# Side-chain replacements in a nanobody modelled against NapF

A phenylalanine was the only aromatic residue in the site approached by this nanobody on the ferredoxin-type protein NapF from Pseudovibrio. All structures and binding outcomes described here came from computational prediction, and none was measured.

Target sequence: MQAQMERRRFLGISKYAEDKPCPPYSISIDKFSDACTGCGDCVSACPEKILLISERSRLAVVDFGMGSCTFCEECVDACKEGALVKTDEAPWAMKATIGSNCLSFQKIACRACADFCEMRAIRFHLGLGGQQIPDLDSEACTGCGACLVACPNGSIEMREIKLQEEVL

Starting nanobody: QLQLVESGGGLVQPGGSLRLSCEASGFISSSTSNGWYRQAPGKQRELVAFIYSDGSTDYADSVKGRFTISRDNAKNTVYLQMNSLRPEDTAIYYCAAILRRGRGVRRYWGKGTPVTVSS

Computed backbone of the complex, before any changes:
């Protein structure tokens, strides 16, 4: 039994080796990996079709490539394993980050991310060349991924922010 | 429900021209944005041209002055006129649509149309 558990660790297969975050409403990461059976019930239930079972970890993960989270809780209602639970607090620590390849930094009149942000977390200020430069308010951001979906050239990343120590 | 179908790809000699079409089967609103992307073998999909809901456009540096994106809302069709083609333009070209559906934002992709530029 020890060798089987250590094989997973020896291969470096952990939550941190997975490129995609856990679903919203996940219990803590160490508990989620034990509770999630990879059954796919949350995947089938998600109306936005943003959940999948990772081939690497066999855990449920989010992919914002084609859609955004509406926080509808259908995934929680479908999960029978207790890996996803309802909460009155934030559904996750996910935040958007606007990267350096943003078209606005190249003096192109792009407002796609702000046009699709329901929380109005993205505001613009006037740059030196008269271009509109976006600023993201991470406190207002829910991590829904709408801005990533809307971005023409993939300049937005979604990152989970660990409590109080880092924003990466 | 929304489907995007690309057409107009094929084999062309360097310096030639092609016109790609992307027809949407289903309702799209005036708030839709559209893009053309391409993926060469072994490379990541990259933006080629983008047209915003207000009609403004944007292009990758590698295609500026040679490619033109346009849209005919009455036909639910987006076009990519490709002139002065070079071998490095060889790729599978994909159409994309981005629109709001209810509270969600969704991106749709076509299946792609191959373009080969060679002698």
């Amino acid at each position: 039994m020890q060798a089987q558990m250590e094989r997973r660790r020896f291969l470096g297969i952990s939550k941190y080796a997975e490129d995609k975050p856990c679903p919203p409403y996940s219990i803590s990461i160490d508990k989620f990996s034990d509770a999630c059976t990879g059954c796919g019930d949350c995947v089938s239930a998600c109306p936005e079709k943003i959940l999948l079972i990772s081939e690497r970890s066999r855990l449920a993960v989010v992919d914002f490539g084609m859609g955004s989270c509406t926080f509808c809780e259908e995934c929680v209602d479908a999960c029978k394993e207790g890996a996803l639970v309802k909460t009155d607090e934030a559904p996750w620590a996910m935040k958007a980050t606007i990267g350096s390849n943003c078209l606005s930094f190249q003096k192109i009149a792009c407002r796609a991310c702000a046009d699709f942000c329901e929380m109005r977390a993205i505001r613009f200020h006037l740059g030196l060349g008269g271009q509109q430069i976006p600023d993201l308010d991470s406190e207002a951001c829910t991590g829904c991924g709408a801005c990533l979906v809307a971005c023409p050239n993939g300049s937005i990343e979604m990152r989970e922010i660990k409590l109080q120590e880092e924003v990466l | 429900q929304l489907q995007l179908v690309e057409s107009g790809g094929g084999l062309v000699q360097p310096g030639g021209s092609l016109r790609l079409s992307c027809e949407a089967s289903g309702f799209i609103s005036s708030s839709t944005s559209n893009g053309w992307y391409r993926q060469a073998p072994g490379k990541q999909r990259e933006l080629v041209a983008f047209i915003y809901s207000d009609g403004s456009t944007d292009y990758a540096d590698s295609v500026k002055g040679r490619f033109t994106i346009s849209r005919d809302n009455a036909k639910n069709t987006v076009y990519l006129q490709m002139n002065s083609l070079r071998p490095e333009d060889t790729a599978i070209y994909y159409c994309a649509a981005i629109l709001r559906r209810g509270r969600g934002v969704r991106r749709y992709w076509g299946k792609g149309t191959p373009v080969t530029v060679s002698s």

Residues were numbered sequentially along each chain, without an antibody scheme. In the starting model, target Phe116 met binder Arg100 and Val105 of CDR3, a loop that also reached target Glu48, Met66, Ser68 and Glu118. Binder CDR2 and framework residues gathered around target Pro152. Each mutant was compared with its parent, the best design at that point.

## R107E

Binding with R107E was predicted to worsen sharply, and the parent was retained. Binder Arg107, in CDR3, had rested against target Met66, paired with its backbone, and hydrogen-bonded to the backbones of target Val149 and Cys151. The mutant could not be placed reliably. Arginine can donate hydrogen bonds to backbone carbonyls, whereas glutamate may have been repelled by those oxygens.

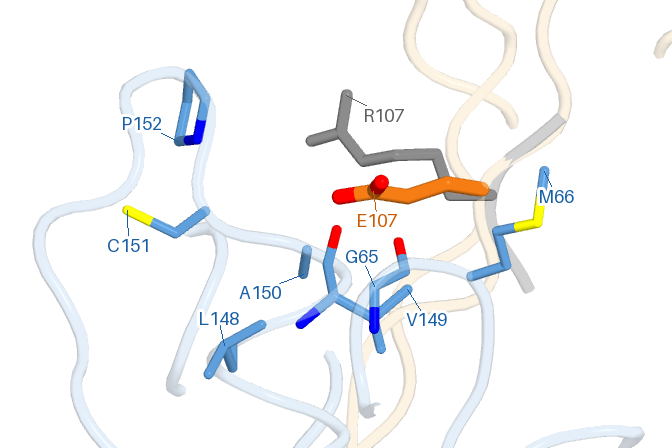
R107E laid onto the parent's pose near target Met66, Val149 and Cys151, with the old side chain gray, the new one orange and target residues blue. In every panel, a dashed line is a polar contact in that particular model; some don't hold up in repeat predictions, and the text doesn't count them.

## V105Y

With V105Y in place, the parent remained by far the better predicted binder. Binder Val105, in CDR3, had nestled against target Phe116, Ala146 and Val149 while its backbone hydrogen-bonded to target Ser68. No dependable complex emerged with tyrosine, whose ring was probably too large for a space suited to a short, branched side chain.

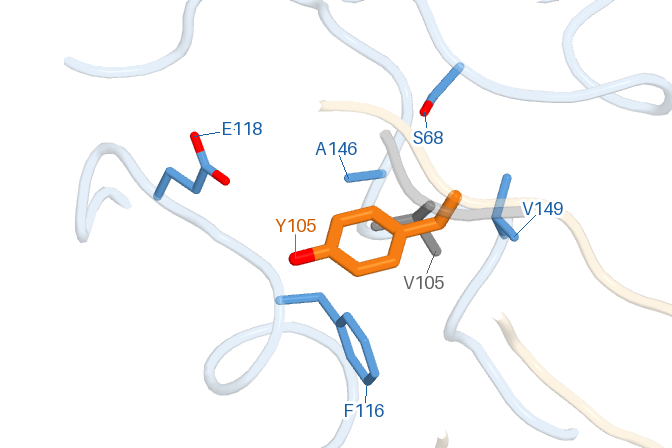
V105Y with target Ser68, Phe116, Ala146 and Val149.

## R107W

Under R107W, predicted affinity for the target fell steeply, and the replacement was discarded. The binding mode became uncertain, leaving no clear counterpart to the contacts of binder Arg107 with target Met66, Val149 and Cys151. A rigid indole may not have fitted where a slender, flexible side chain had approached the target backbone.

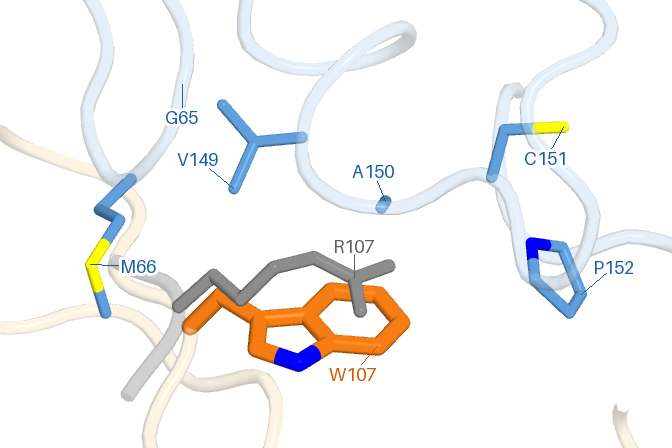
R107W with target Met66, Val149, Cys151 and Pro152.

## R107A

The R107A mutant had a predicted affinity similar to the parent's and was not carried forward. Binder Ala107 lost the hydrogen bonds to target Val149 and Cys151 but kept both the packing and the backbone pairing with target Met66. In this background the arginine appeared dispensable, which suggested that glutamate and tryptophan had introduced problems beyond its loss.

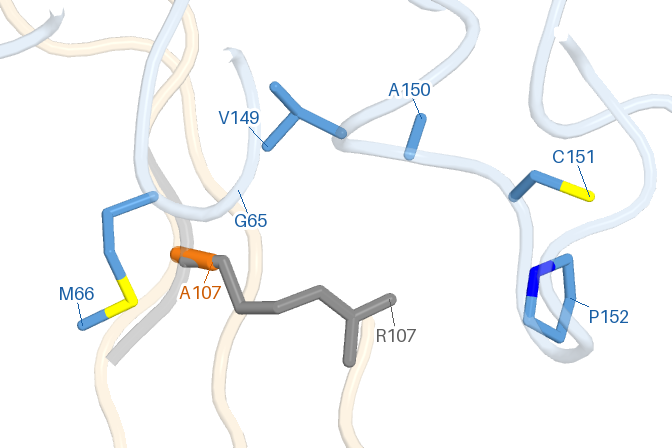
R107A with target Met66, Val149 and Cys151.

## R106P

Modelled binding with R106P deteriorated greatly, so the parent stood. Binder Arg106, in CDR3, had lain against target Glu48, forming a salt bridge with it and a hydrogen bond to the backbone of target Pro47. The mutant had no well-defined position on the target. Proline removed the charge and may also have distorted the main chain between binder residues 105 and 107, both of which had paired with the target backbone.

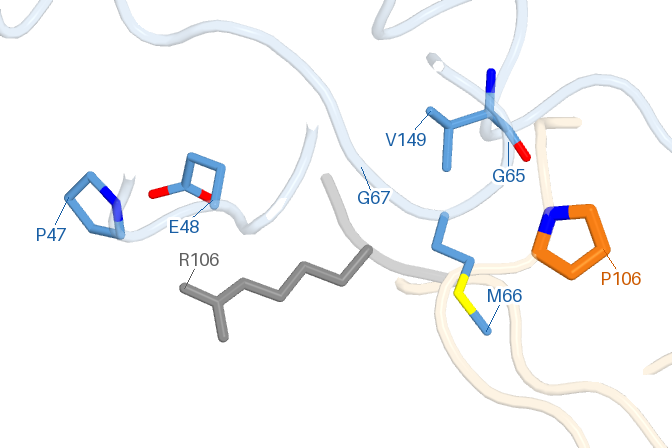
R106P laid onto the parent's pose near target Pro47, Glu48 and Met66.

## I98F

The parent was predicted to bind far better than the I98F mutant and was kept. Binder Ile98, near the start of CDR3, had made a nonpolar contact with target Ala150. With phenylalanine the docking was unreliable, possibly because the longer, flat side chain crowded the target helix bearing Val149 and Ala150.

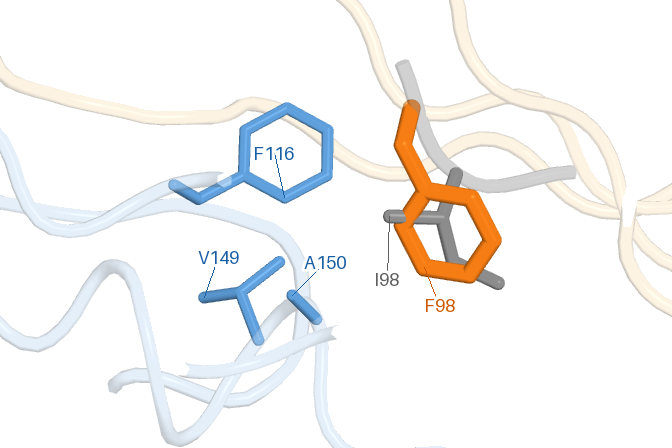
I98F with target Phe116, Val149 and Ala150.

## R107Y

Under R107Y, computed affinity dropped sharply, and the parent was unchanged. No trustworthy arrangement replaced that of binder Arg107 against target Met66, Val149 and Cys151. Together with the tryptophan and alanine mutants, this suggested that the position tolerated a smaller side chain much more readily than an aromatic ring.

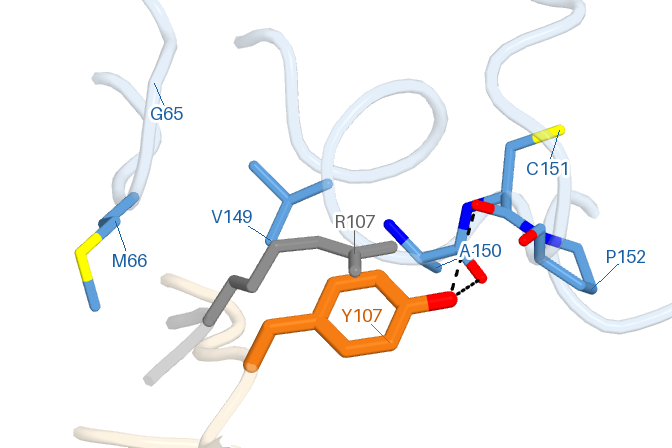
R107Y with target Met66, Val149, Ala150 and Cys151.

## R103Y

The R103Y mutant had lower predicted affinity than the parent and was set aside. Binder Arg103, in CDR3, had formed a salt bridge with target Glu118, which a neutral tyrosine could not reproduce. Loss of that pairing was a plausible cause, although the mutant complex was too uncertain to show where the ring went.

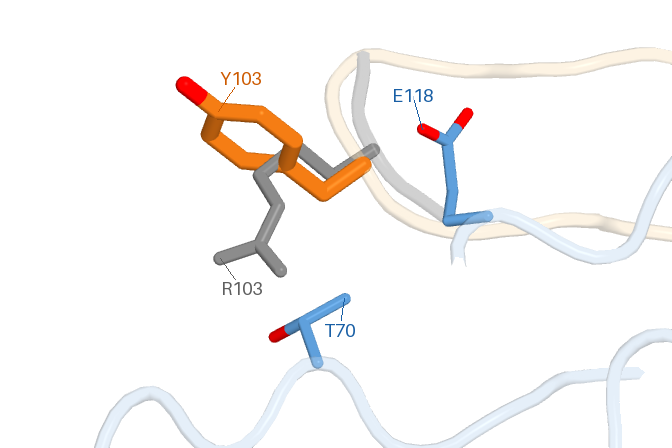
R103Y with target Thr70 and Glu118.

## R106F

Binding with R106F was predicted to weaken, and arginine was retained. The mutant's orientation was unresolved, but phenylalanine could supply neither the salt bridge to target Glu48 nor a side-chain hydrogen bond to target Pro47. Both replacements of binder Arg106 thus pointed to a role for its charge, with proline's larger penalty perhaps reflecting added backbone strain.

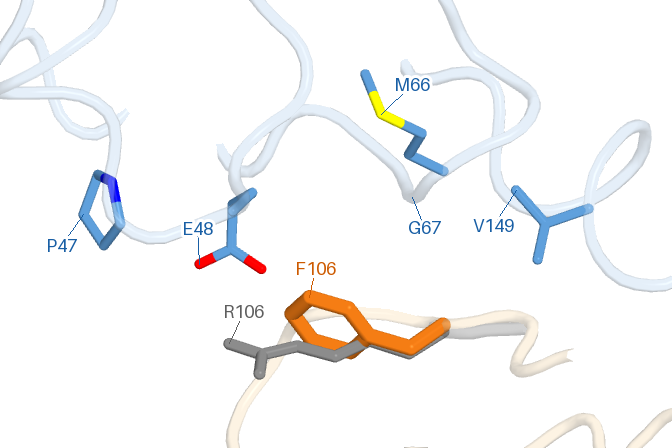
R106F with target Pro47, Glu48 and Met66.

## G104A

With G104A, the parent was outperformed in predicted binding, and the mutant became the new parent. Binder Gly104, in CDR3, had only grazed target Glu48, Ser68 and Thr70, whereas Ala104 packed against Glu48. The added methyl group probably filled a small gap. Because alanine allows fewer backbone conformations than glycine, it may also have steadied the loop.

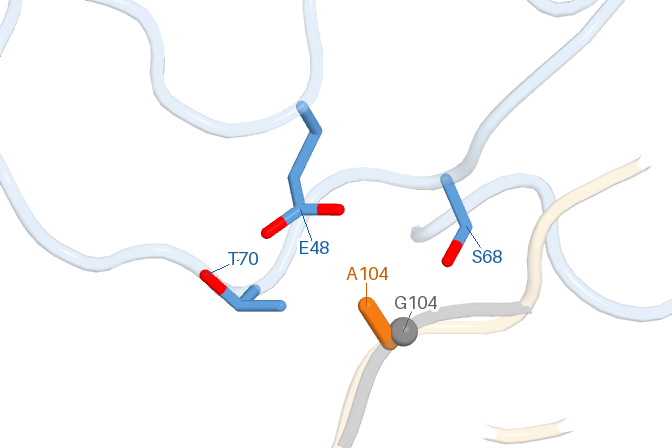
G104A with target Glu48, Ser68 and Thr70.

## Y52W

Under Y52W, expected affinity fell far below that of the G104A parent, which was kept. Binder Tyr52, in CDR2, had lain against target Cys110, Ala112 and Pro152. The tryptophan mutant yielded no credible complex, and its wider ring system may have been too bulky for this surface.

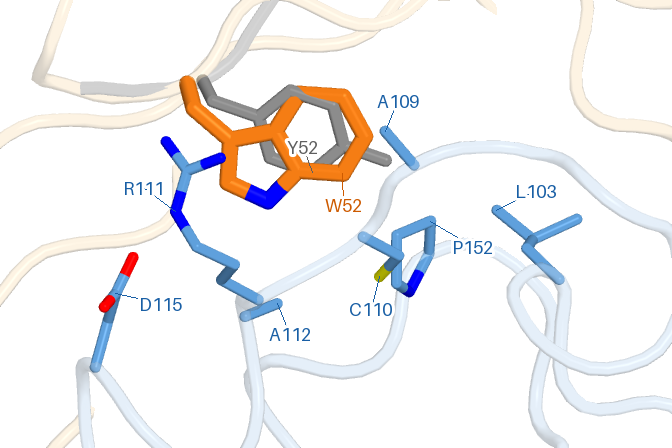
Y52W with target Cys110, Arg111, Ala112 and Pro152.

## D58A

The D58A mutant showed higher predicted affinity than the parent, and the replacement was carried forward with G104A. Binder Asp58, in CDR2, had packed against target Ile108, while Ala58 made only marginal contact with Ile108 and Ala109. Nearby, binder Tyr52 gained a hydrogen bond to the backbone of target Ala109. The benefit may have come from that bond, or from avoiding the cost of stripping water from a carboxylate beside a hydrophobic side chain.

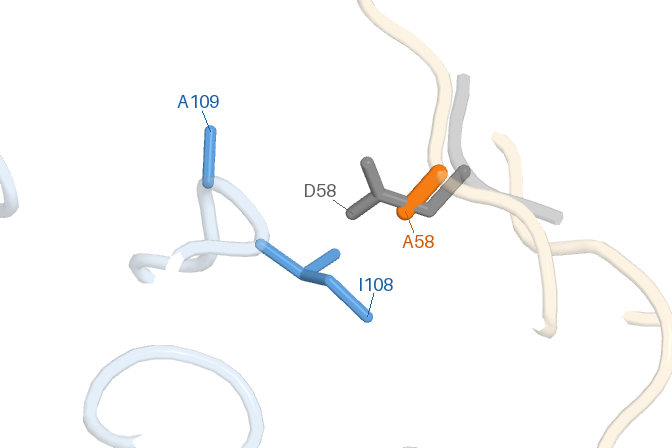
D58A with target Ile108 and Ala109.

## V105T

Predicted binding with V105T held level, and valine was kept. Binder Thr105 preserved the backbone hydrogen bonding to target Ser68 and the packing against target Phe116, Ala146 and Val149. Threonine has nearly the shape of valine, with a hydroxyl in place of a methyl group. Set beside V105Y, the result implied that size mattered more here than strict hydrophobicity.

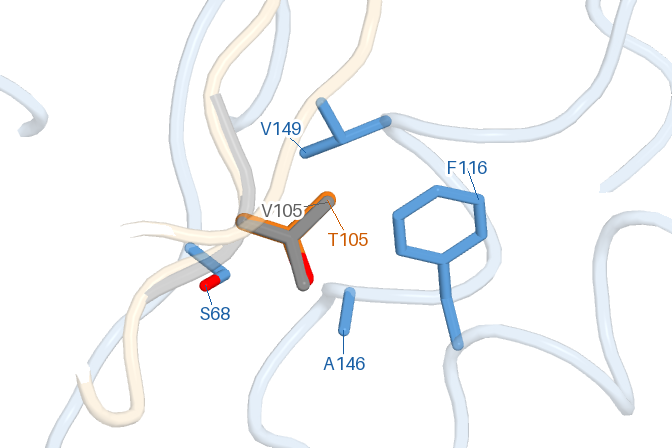
V105T with target Ser68, Phe116, Ala146 and Val149.

## R107A in the G104A/D58A background

When R107A was made in this background, the parent was the better predicted binder and was retained. Binder Ala107 again kept its contacts with target Met66 and lost the hydrogen bonds to target Val149 and Cys151. New packing of binder framework residue Trp109 on Met66 apparently did not compensate. The same local losses had been neutral in the starting design, and the contacts did not explain the difference.

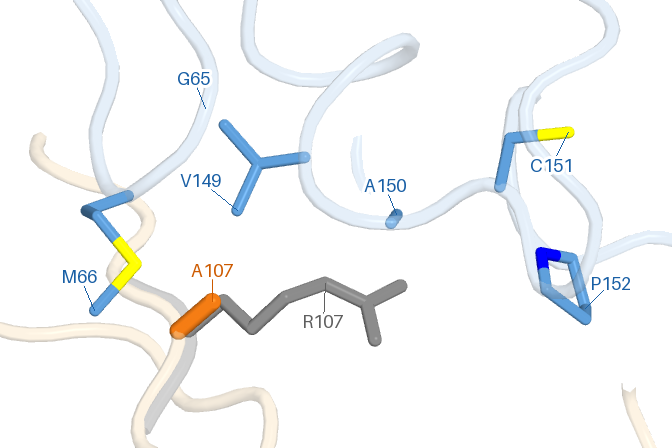
R107A with target Gly65, Met66, Val149 and Cys151.

## Y52M

Under Y52M, predicted affinity rose, and the replacement joined G104A and D58A in the parent. Binder Met52 gave up the tyrosine's hydrogen bond to target Ala109 but kept the packing on target Cys110 and Ala112 and extended it to Arg111. Elsewhere, binder Phe50 gained contact with target Ala112, binder Ser53 hydrogen-bonded to target Asp115, and binder Trp109 settled against target Met66. Flexible methionine may have followed this surface more closely than either aromatic side chain, letting its neighbours approach.

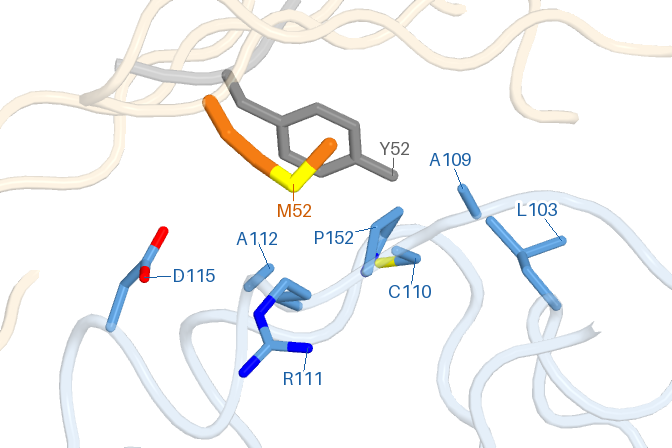
Y52M with target Ala109, Cys110, Arg111, Ala112 and Asp115.

## S31T

The S31T mutant was close to the parent in computed affinity and was not adopted. Binder Ser31, in CDR1, had scarcely reached target Phe116, whereas Thr31, larger by a methyl group, packed against it. The hydrogen bond between binder Ser53 and target Asp115 disappeared, however, and the gain and loss may have offset each other.

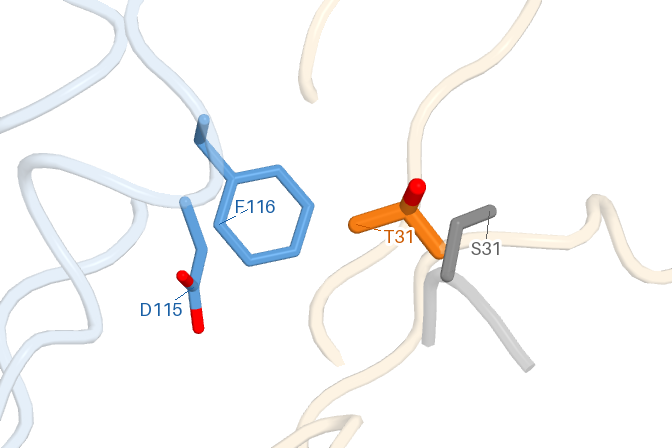
S31T with target Asp115 and Phe116.

## Y59L

Binding with Y59L was predicted to stay about the same, and the parent was kept. Binder residue 59, in CDR2, only brushed target Ile108 as either tyrosine or leucine. It probably lay too far toward the rim for this exchange to matter.

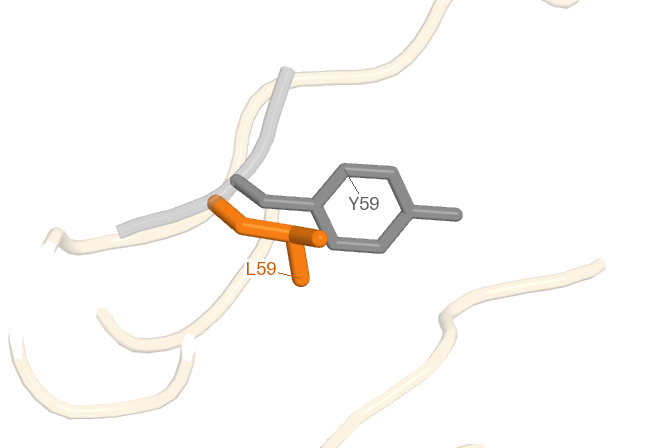
Y59L, with no target residue near enough to be drawn.

## The design carrying Y52M, D58A and G104A

The best design overall combined Y52M, D58A and G104A. It was predicted to bind far better than the starting nanobody, and its interface was modelled with confidence.

Final nanobody: QLQLVESGGGLVQPGGSLRLSCEASGFISSSTSNGWYRQAPGKQRELVAFIMSDGSTAYADSVKGRFTISRDNAKNTVYLQMNSLRPEDTAIYYCAAILRRGRAVRRYWGKGTPVTVSS

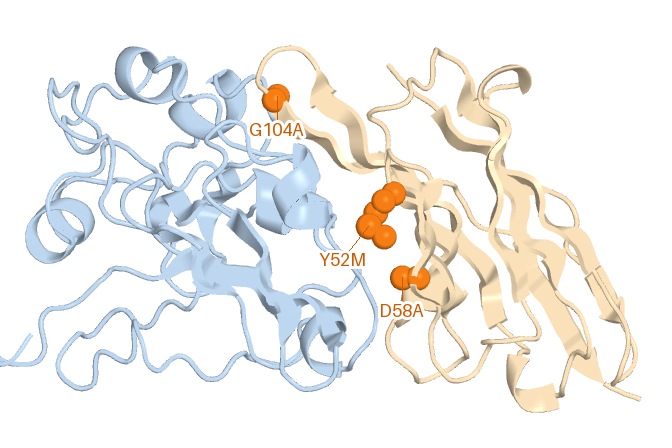
The whole final complex, with the target pale blue, the binder pale orange and the side chains introduced by Y52M, D58A and G104A as orange spheres.

## What the predictions favored at this site

The predictions favored a CDR3 that paired its backbone with target Ser68 and Met66 through binder positions 105 and 107, with arginines at binder 103 and 106 facing target Glu118 and Glu48. Binder 105 needed a compact side chain, valine or threonine, against target Phe116, Ala146 and Val149. Isoleucine suited binder 98, and alanine was preferred to glycine at 104. Arginine was the safest choice at binder 107, where it reached the backbones of target Val149 and Cys151; alanine matched it in the starting design but fell short later.

In CDR2, the models preferred flexible methionine at binder 52, against target Cys110, Arg111 and Ala112, and small, neutral alanine over aspartate at 58, beside target Ile108. Binder Tyr37, Leu47 and Phe50 covered target Pro152 but were never varied, while the replacements at binder 31 and 59 made little difference.

The changes to avoid, according to the predictions, were glutamate at binder 107, proline at 106 and, most consistently, new or larger aromatic rings. Every such ring tried, at binder 52, 98, 103, 105, 106 or 107, lowered predicted binding.